The target is a PqqD family protein from a Verrucomicrobiota bacterium. Its binding site spans several strands, the loops beside them and one face of a helix, and the binder is an antibody Fv.

Target sequence: MTMDSIVVAGNDQVTTDLDGETIGLQMANGIYFNLNPVGTSVWKLIQEPRKVRRIYEELINEYTVQPEVCERDLLALLQQLAEAQLVIVES

Starting design: VH: EVQLVESGGGLVRPGRSLRLSCTVSGFTISDYEMSWVRQAPGKGLEWISFIYSKKFGGTKEYAASVKGRFTISRDDSKNIAYLQMNSLKTEDTAVYYCTRHTLLEVGVLSYLYIGVWGQGTTVTVSS VL: DIQMTQSPSSLSASVGDRVTITCRTSQDISNLLAWYQQKPGKAPKLLIFDASKLQTGVPSRFSGSGSGTVFTLTISSLQPEDFAAYYCQQYYKLPWTFGQGTRLEIK

Folding the sequences together gives this model.
């Protein structure tokens, strides 16, 4: 997973919004996921294929975060979701 | 104090239907993920059905062996889970356990293991 | 589906013995494995979750270890109440699957 990777949400989950957070369920594997408000913004952006760098640019523009922290945490989040098959890496 | 009690088991002929009930106490059923697990005589355990908590509208999953024939559901007002078993086969003969899952959090992910088992109810499908 | 294979299928042992039961999985399941004890005519009872974490109320003579594809349940000194069937279960992905069981009998 790199900043040049293209990512999109997988097919087999149900989500609900609760107070700006996302609670999700991957039905194929029986896995819950819980995303804070920043993670929820990422999740909404990847409902269509997105380059990670574009996601990063949106987050930096929308939130007051340190650039190197944002990059590290975004890649970590996407990697964890990809390992659980909640995110598909298209290249 | 947490307790699950299954009922509705019995002797039925192949092709018939049966509904199992799981009455719970000590917790609110709609807040938890619930499963049915069965055990054929002298055999191991087989997970067969699962219902998610109320937050996901009670989304349901099934093992291939029962999909299309069995339906899991719950009645939140009565604190009861159900297993509707249609088109029963002799290979469905088993003790059926109702179970409650517990969440294990790993980062932003949570996984579901069985924390509590009911006593079991016996279903015998025989001609 | 993730296949779960326990060894041995049955075992005879004496009170006070150290016993090890192995569970092998057909793919990496991280630590997402539970162990259950089932006495004759009774429902299973949770012993271990997350491969090595002891459920509340379970005696400390029970321990779990392993990760990935090979896991063990150890009983350090058998007691009379430990003669039962033991099952591993993965909860990494659906369908959740159990090992075939290990029957532990008094010698």
């Amino acid at each position: 997973m790199t900043m040049d990777s293209i990512v999109v949400a997988g097919n087999d989950q149900v989500t609900t919004d609760l107070d700006g957070e996302t609670i999700g369920l991957q039905m194929a594997n029986g896995i819950y996921f819980n995303l804070n408000p920043v993670g929820t913004s990422v999740w909404k952006l990847i409902q269509e294929p997105r380059k990670v760098r574009r996601i990063y640019e949106e987050l930096i523009n929308e939130y007051t975060v340190q650039p190197e922290v944002c990059e590290r945490d975004l890649l970590a989040l996407l990697q964890q979701l990809a390992e659980a098959q909640l995110v598909i890496v298209e290249s | 104090e947490v307790q699950l009690v299954e009922s509705g088991g019995g002797l039925v002929r192949p092709g018939r239907s049966l509904r199992l009930s799981c009455t719970v106490s000590g917790f609110t059923i709609s807040d938890y993920e619930m499963s049915w697990v069965r055990q054929a005589p002298g055999k191991g355990l087989e997970w067969i059905s699962f219902i998610y908590s109320k937050k996901f509208g009670g989304t349901k999953e099934y093992a291939a062996s029962v999909k299309g024939r069995f339906t899991i559901s719950r009645d939140d007002s009565k604190n009861i889970a159900y297993l509707q078993m249609n088109s029963l086969k002799t290979e469905d003969t088993a003790v059926y356990y109702c179970t409650r899952h517990t969440l294990l959090e790993v980062g932003v992910l949570s996984y579901l293991y069985i924390g509590v088992w009911g006593q079991g109810t016996t279903v015998t499908v025989s001609s | 589906d993730i296949q779960m294979t326990q060894s041995p299928s049955s075992l005879s042992a004496s009170v006070g013995d150290r016993v090890t039961i192995t569970c092998r999985t057909s793919q990496d399941i991280s630590n997402l494995l539970a162990w259950y004890q089932q006495k004759p005519g009774k429902a299973p009872k949770l012993l271990i979750f997350d491969a090595s974490k002891l459920q509340t109320g379970v005696p400390s003579r029970f321990s779990g270890s392993g990760s990935g594809t090979v896991f063990t349940l150890t009983i350090s000194s058998l007691q009379p109440e430990d003669f039962a069937a033991y099952y591993c279960q993965q909860y990494y992905k659906l369908p959740w699957t159990f090992g075939q069981g290990t029957r532990l009998e008094i010698k």

Structures are modelled, and every gain, loss or tie in binding comes from computation, not measurement. Numbering runs sequentially along each chain; binder residues are marked VH or VL, and unmarked residues are the target's. Each trial is compared with the parent, the best design so far.

The first trial, VH Y111H, replaces a CDR-H3 tyrosine that rests against Ile31. After this mutation, the predicted affinity for the target is lower. The variant cannot be placed reliably, so its contacts are unknown. A smaller, more polar ring may be a poorer cover for isoleucine.

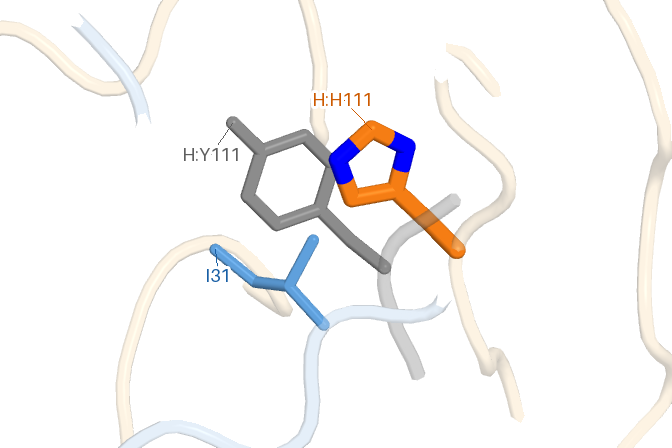
VH Y111H beside Ile31, with the old side chain in gray, the new one in orange and the target in blue. Dashes in these pictures mark polar contacts in a single prediction; a bond that most other predictions lack is treated as absent in the text.

VH L109Y alters a leucine lying among Ile31, Gln80 and Ala84, where strand meets helix. The computed result is weaker binding, with no dependable pose. Tyrosine's rigid ring and hydroxyl may not fit a space that accommodates leucine.

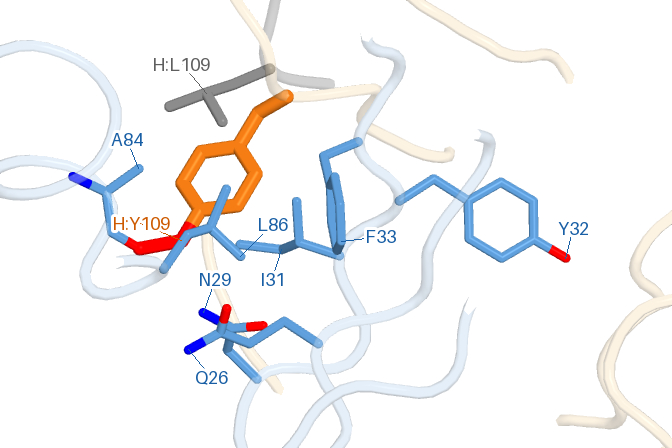
VH L109Y with nearby residues including Ile31, Phe33, Ala84 and Leu86.

VH L103Y changes a CDR-H3 leucine that contacts Tyr32. In predicted binding, the advantage goes to the parent, and the variant's placement is uncertain. Several binder side chains already surround Tyr32, so another ring might crowd them.

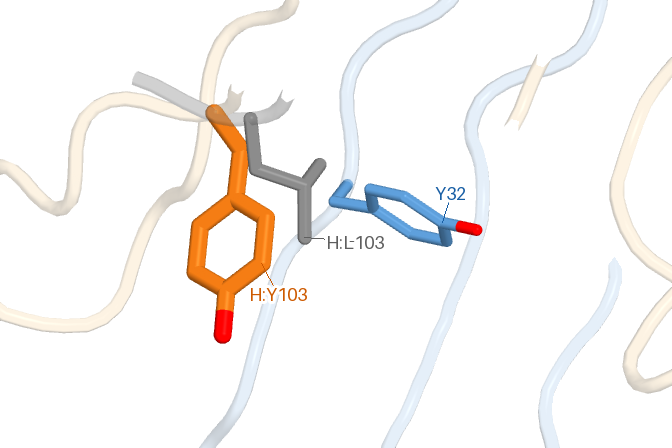
VH L103Y next to Tyr32.

VH F56S swaps out a CDR-H2 phenylalanine spread across Val14, Ile23, Gly24, Leu25 and Tyr32. Predicted affinity is reduced, and the model settles on no clear pose. Serine is probably too small and polar to cover this hydrophobic patch.

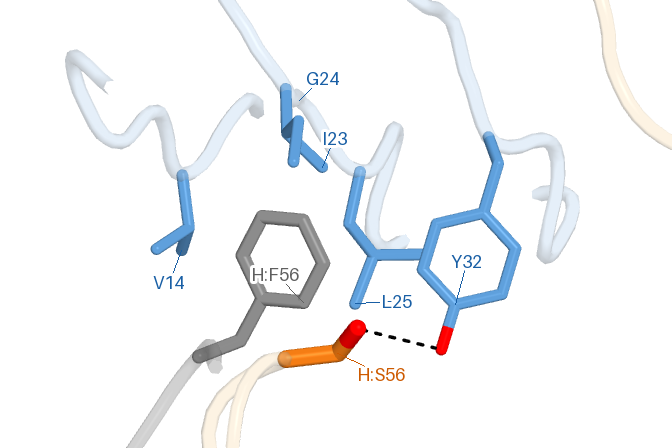
VH F56S with Val14, Ile23, Gly24, Leu25 and Tyr32.

VH Y52E replaces the CDR-H2 ring that lies against Leu25, Gly30 and Tyr32. It leaves the binder's modelled hold looser than the parent's. No trustworthy contacts emerge, but trading a flat ring for a charge against mostly nonpolar surface is likely costly.

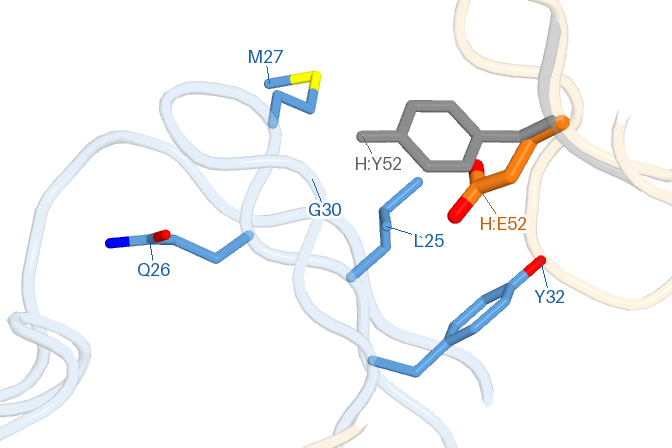
VH Y52E, laid onto the parent's pose, near Leu25, Gly30 and Tyr32.

VH G107T adds a side chain to a CDR-H3 glycine that only grazes Gln80. So edited, the binder is expected to bind less strongly, and its pose is unresolved. The slight original contact does not explain this. Glycine may permit a backbone shape that lets neighboring VH Val106 and VH Val108 hydrogen-bond to the target.

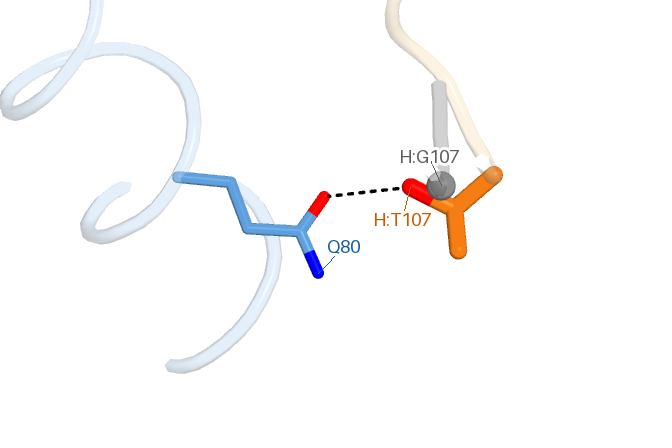
VH G107T beside Gln80.

The next trial is VH G107Q + VH L109F + VH Y111L + VL Y92N. The VH positions meet Gln80, Ile31 and Ala84, while VL Tyr92 brushes Asn29, Ile31 and Glu83. After these mutations, predicted affinity is lower, with no reliable placement. No single change can be blamed, although each VH position also fares badly when mutated alone to a different residue.

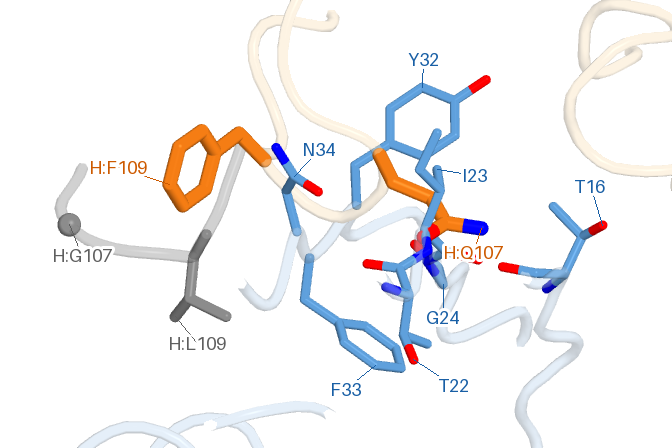
VH L109F and VH G107Q, laid onto the parent's pose, with residues including Ile23, Tyr32, Phe33 and Asn34.

VH S53T + VH F56K + VH L103Y + VH S110E changes residues that all meet Tyr32. VH Ser53 hydrogen-bonds to it, VH Ser110 pairs with its backbone, and the other two lie against it. Binding is computed to be weaker, and the pose is doubtful. The set includes VH L103Y, already unfavorable alone, and puts a charge where a ring covered the hydrophobic patch; either could contribute.

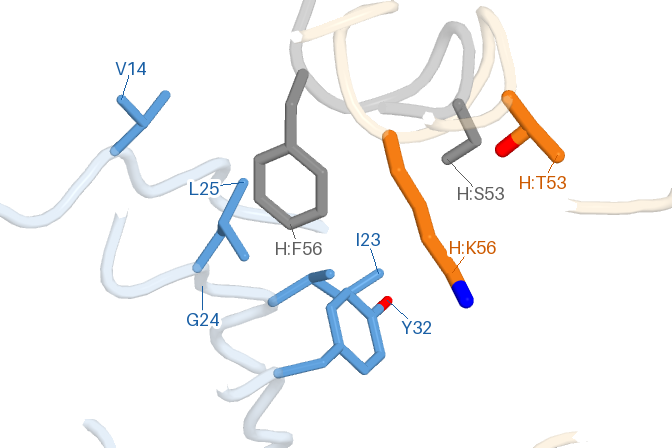
VH F56K and VH S53T with Val14, Ile23, Gly24, Leu25 and Tyr32.

VH Y111M returns to the tyrosine on Ile31. The binding prediction favors the parent, and the variant has no well-defined pose. Since neither histidine nor nonpolar methionine substitutes, the size and shape of tyrosine may matter more than hydrophobicity alone.

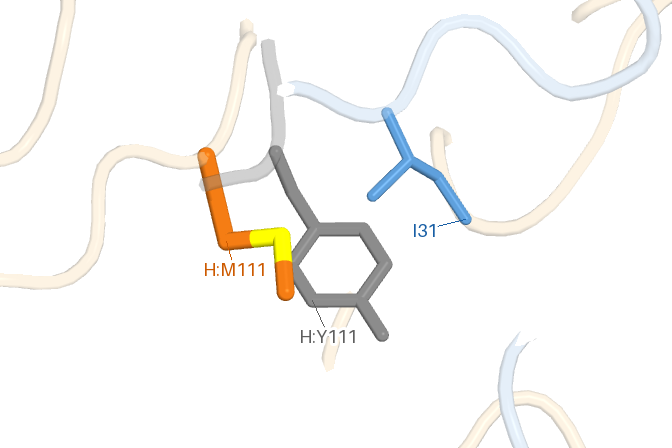
VH Y111M, laid onto the parent's pose, beside Ile31.

In VH E33P + VH L103M + VH Y111R + VL Y92F, the original VH Glu33 hydrogen-bonds to Tyr32 from CDR-H1. VH Leu103 also meets Tyr32, VH Tyr111 covers Ile31, and VL Tyr92 makes only glancing contact. Predicted affinity is reduced, with the placement unclear. Proline cannot supply that side-chain hydrogen bond and arginine brings charge toward Ile31, but their effects cannot be separated.

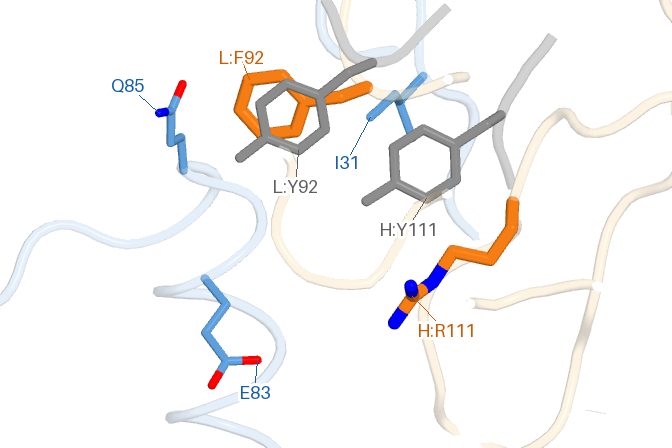
VL Y92F and VH Y111R with Ile31, Glu83 and Gln85.

VH K55W replaces a CDR-H2 lysine that leans on Ile23. It leaves the modelled hold on the target tighter. Tryptophan keeps the Ile23 contact and also reaches Leu18, and these aliphatic neighbors plausibly prefer an uncharged, hydrophobic partner. This variant becomes the parent.

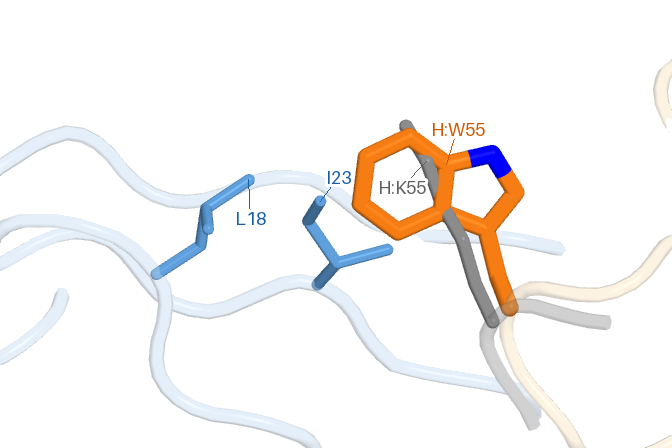
VH K55W with Leu18 and Ile23.

VH W55L then changes that tryptophan, which spans Leu18 and Ile23. With this mutation, the binder is expected to bind more strongly. Leucine retains Ile23 but loses Leu18, while VH Phe56 gains contact with Thr15. Reaching Leu18 thus seems dispensable, and a compact nonpolar residue may let the adjacent ring settle better. VH Leu55 is carried forward.

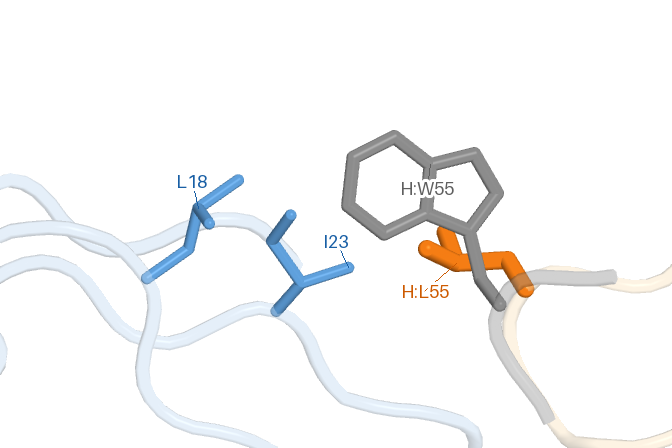
VH W55L with Leu18 and Ile23.

Next comes VH E33D + VH Y52F + VH S110M + VL K93G. In the parent, VH Glu33 and the VH Ser110 backbone hydrogen-bond to Tyr32, VH Tyr52 covers Leu25, Gly30 and Tyr32, and VL Lys93 contacts Asn29. After these mutations, predicted affinity is higher.

VH Asp33 preserves the hydrogen bond, and VH Phe52 keeps the same neighbors without a hydroxyl. VH Met110 retains the backbone pairing and adds side-chain contact with Tyr32 and Phe33. VL Gly93 hardly reaches Asn29, while VH Phe56 extends to Thr16. The added nonpolar contact may help, but no mutation is isolated, and all four pass into the new parent together.

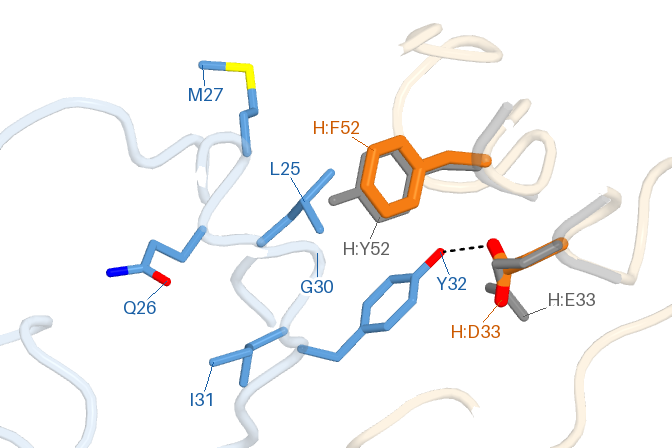
VH Y52F and VH E33D with residues including Leu25, Gly30 and Tyr32.

VL Y92L changes a CDR-L3 tyrosine that now just skims Ile31 and Glu83. Computed binding is essentially unaltered. Leucine makes similarly faint contact, with Asn29 and Ile31, suggesting that this position contributes little. The parent keeps its tyrosine.

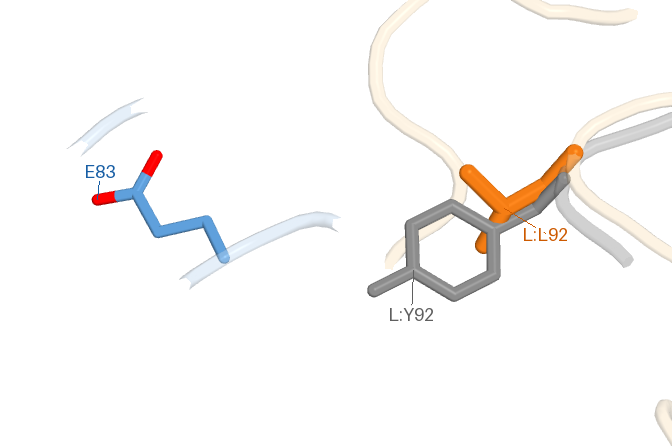
VL Y92L near Glu83.

VH F52L + VH L103V + VL L94K + VL W96L involves both chains. VH Phe52 covers Leu25, Gly30 and Tyr32, and VH Leu103 meets Tyr32. VL Leu94 rests on Ala28, Asn29 and Gly30, and VL Trp96 lightly touches the last two. In predicted binding, the parent wins by a wide margin, and the variant has no credible pose. Shrinking hydrophobic side chains while adding a charge may undo the fit around this turn, though the individual costs are unknown.

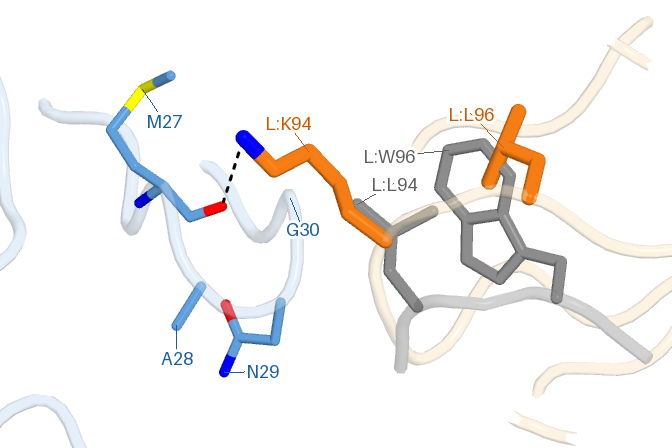
VL L94K and VL W96L with Met27, Ala28, Asn29 and Gly30.

The best design overall carries VH E33D + VH Y52F + VH K55L + VH S110M + VL K93G. It is predicted to bind far better than the starting design, although its modelled interface is only moderately certain.

Final design: VH: EVQLVESGGGLVRPGRSLRLSCTVSGFTISDYDMSWVRQAPGKGLEWISFIFSKLFGGTKEYAASVKGRFTISRDDSKNIAYLQMNSLKTEDTAVYYCTRHTLLEVGVLMYLYIGVWGQGTTVTVSS VL: DIQMTQSPSSLSASVGDRVTITCRTSQDISNLLAWYQQKPGKAPKLLIFDASKLQTGVPSRFSGSGSGTVFTLTISSLQPEDFAAYYCQQYYGLPWTFGQGTRLEIK

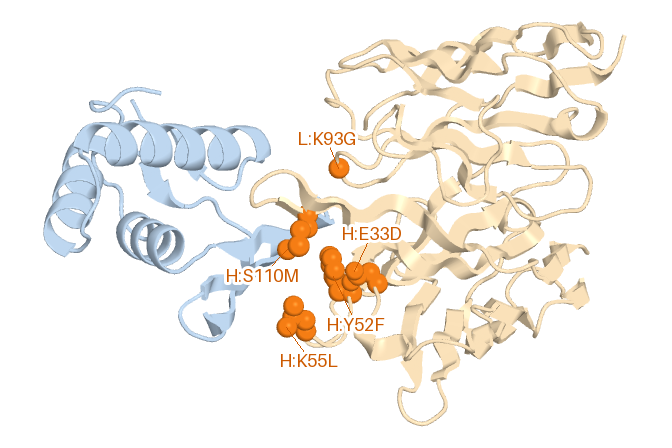
The whole final complex, with the target pale blue, the binder pale orange and side chains that differ from the start as orange spheres.

The predictions favor a binder that surrounds Tyr32 and covers the hydrophobic surface on either side. That means aromatic rings at VH 52 and VH 56 over the Leu25 patch, a nonpolar residue at VH 55, preferably leucine, and leucine at VH 103. An acidic residue at VH 33 hydrogen-bonds to Tyr32, and VL Leu94 covers the turn at Asn29.

In CDR-H3, they favor keeping the backbone pairing of VH 108 with Asn34 and VH 110 with Tyr32, along with VH Gly107, VH Leu109 between strand and helix, and VH Tyr111 on Ile31. Methionine at VH 110 adds contact with Phe33, though its benefit is untested alone, and VL 92 tolerates leucine. The changes to avoid are small polar or charged replacements for the CDR-H2 rings, extra bulk at VH 103, VH 107 or VH 109, and loss of the tyrosine at VH 111.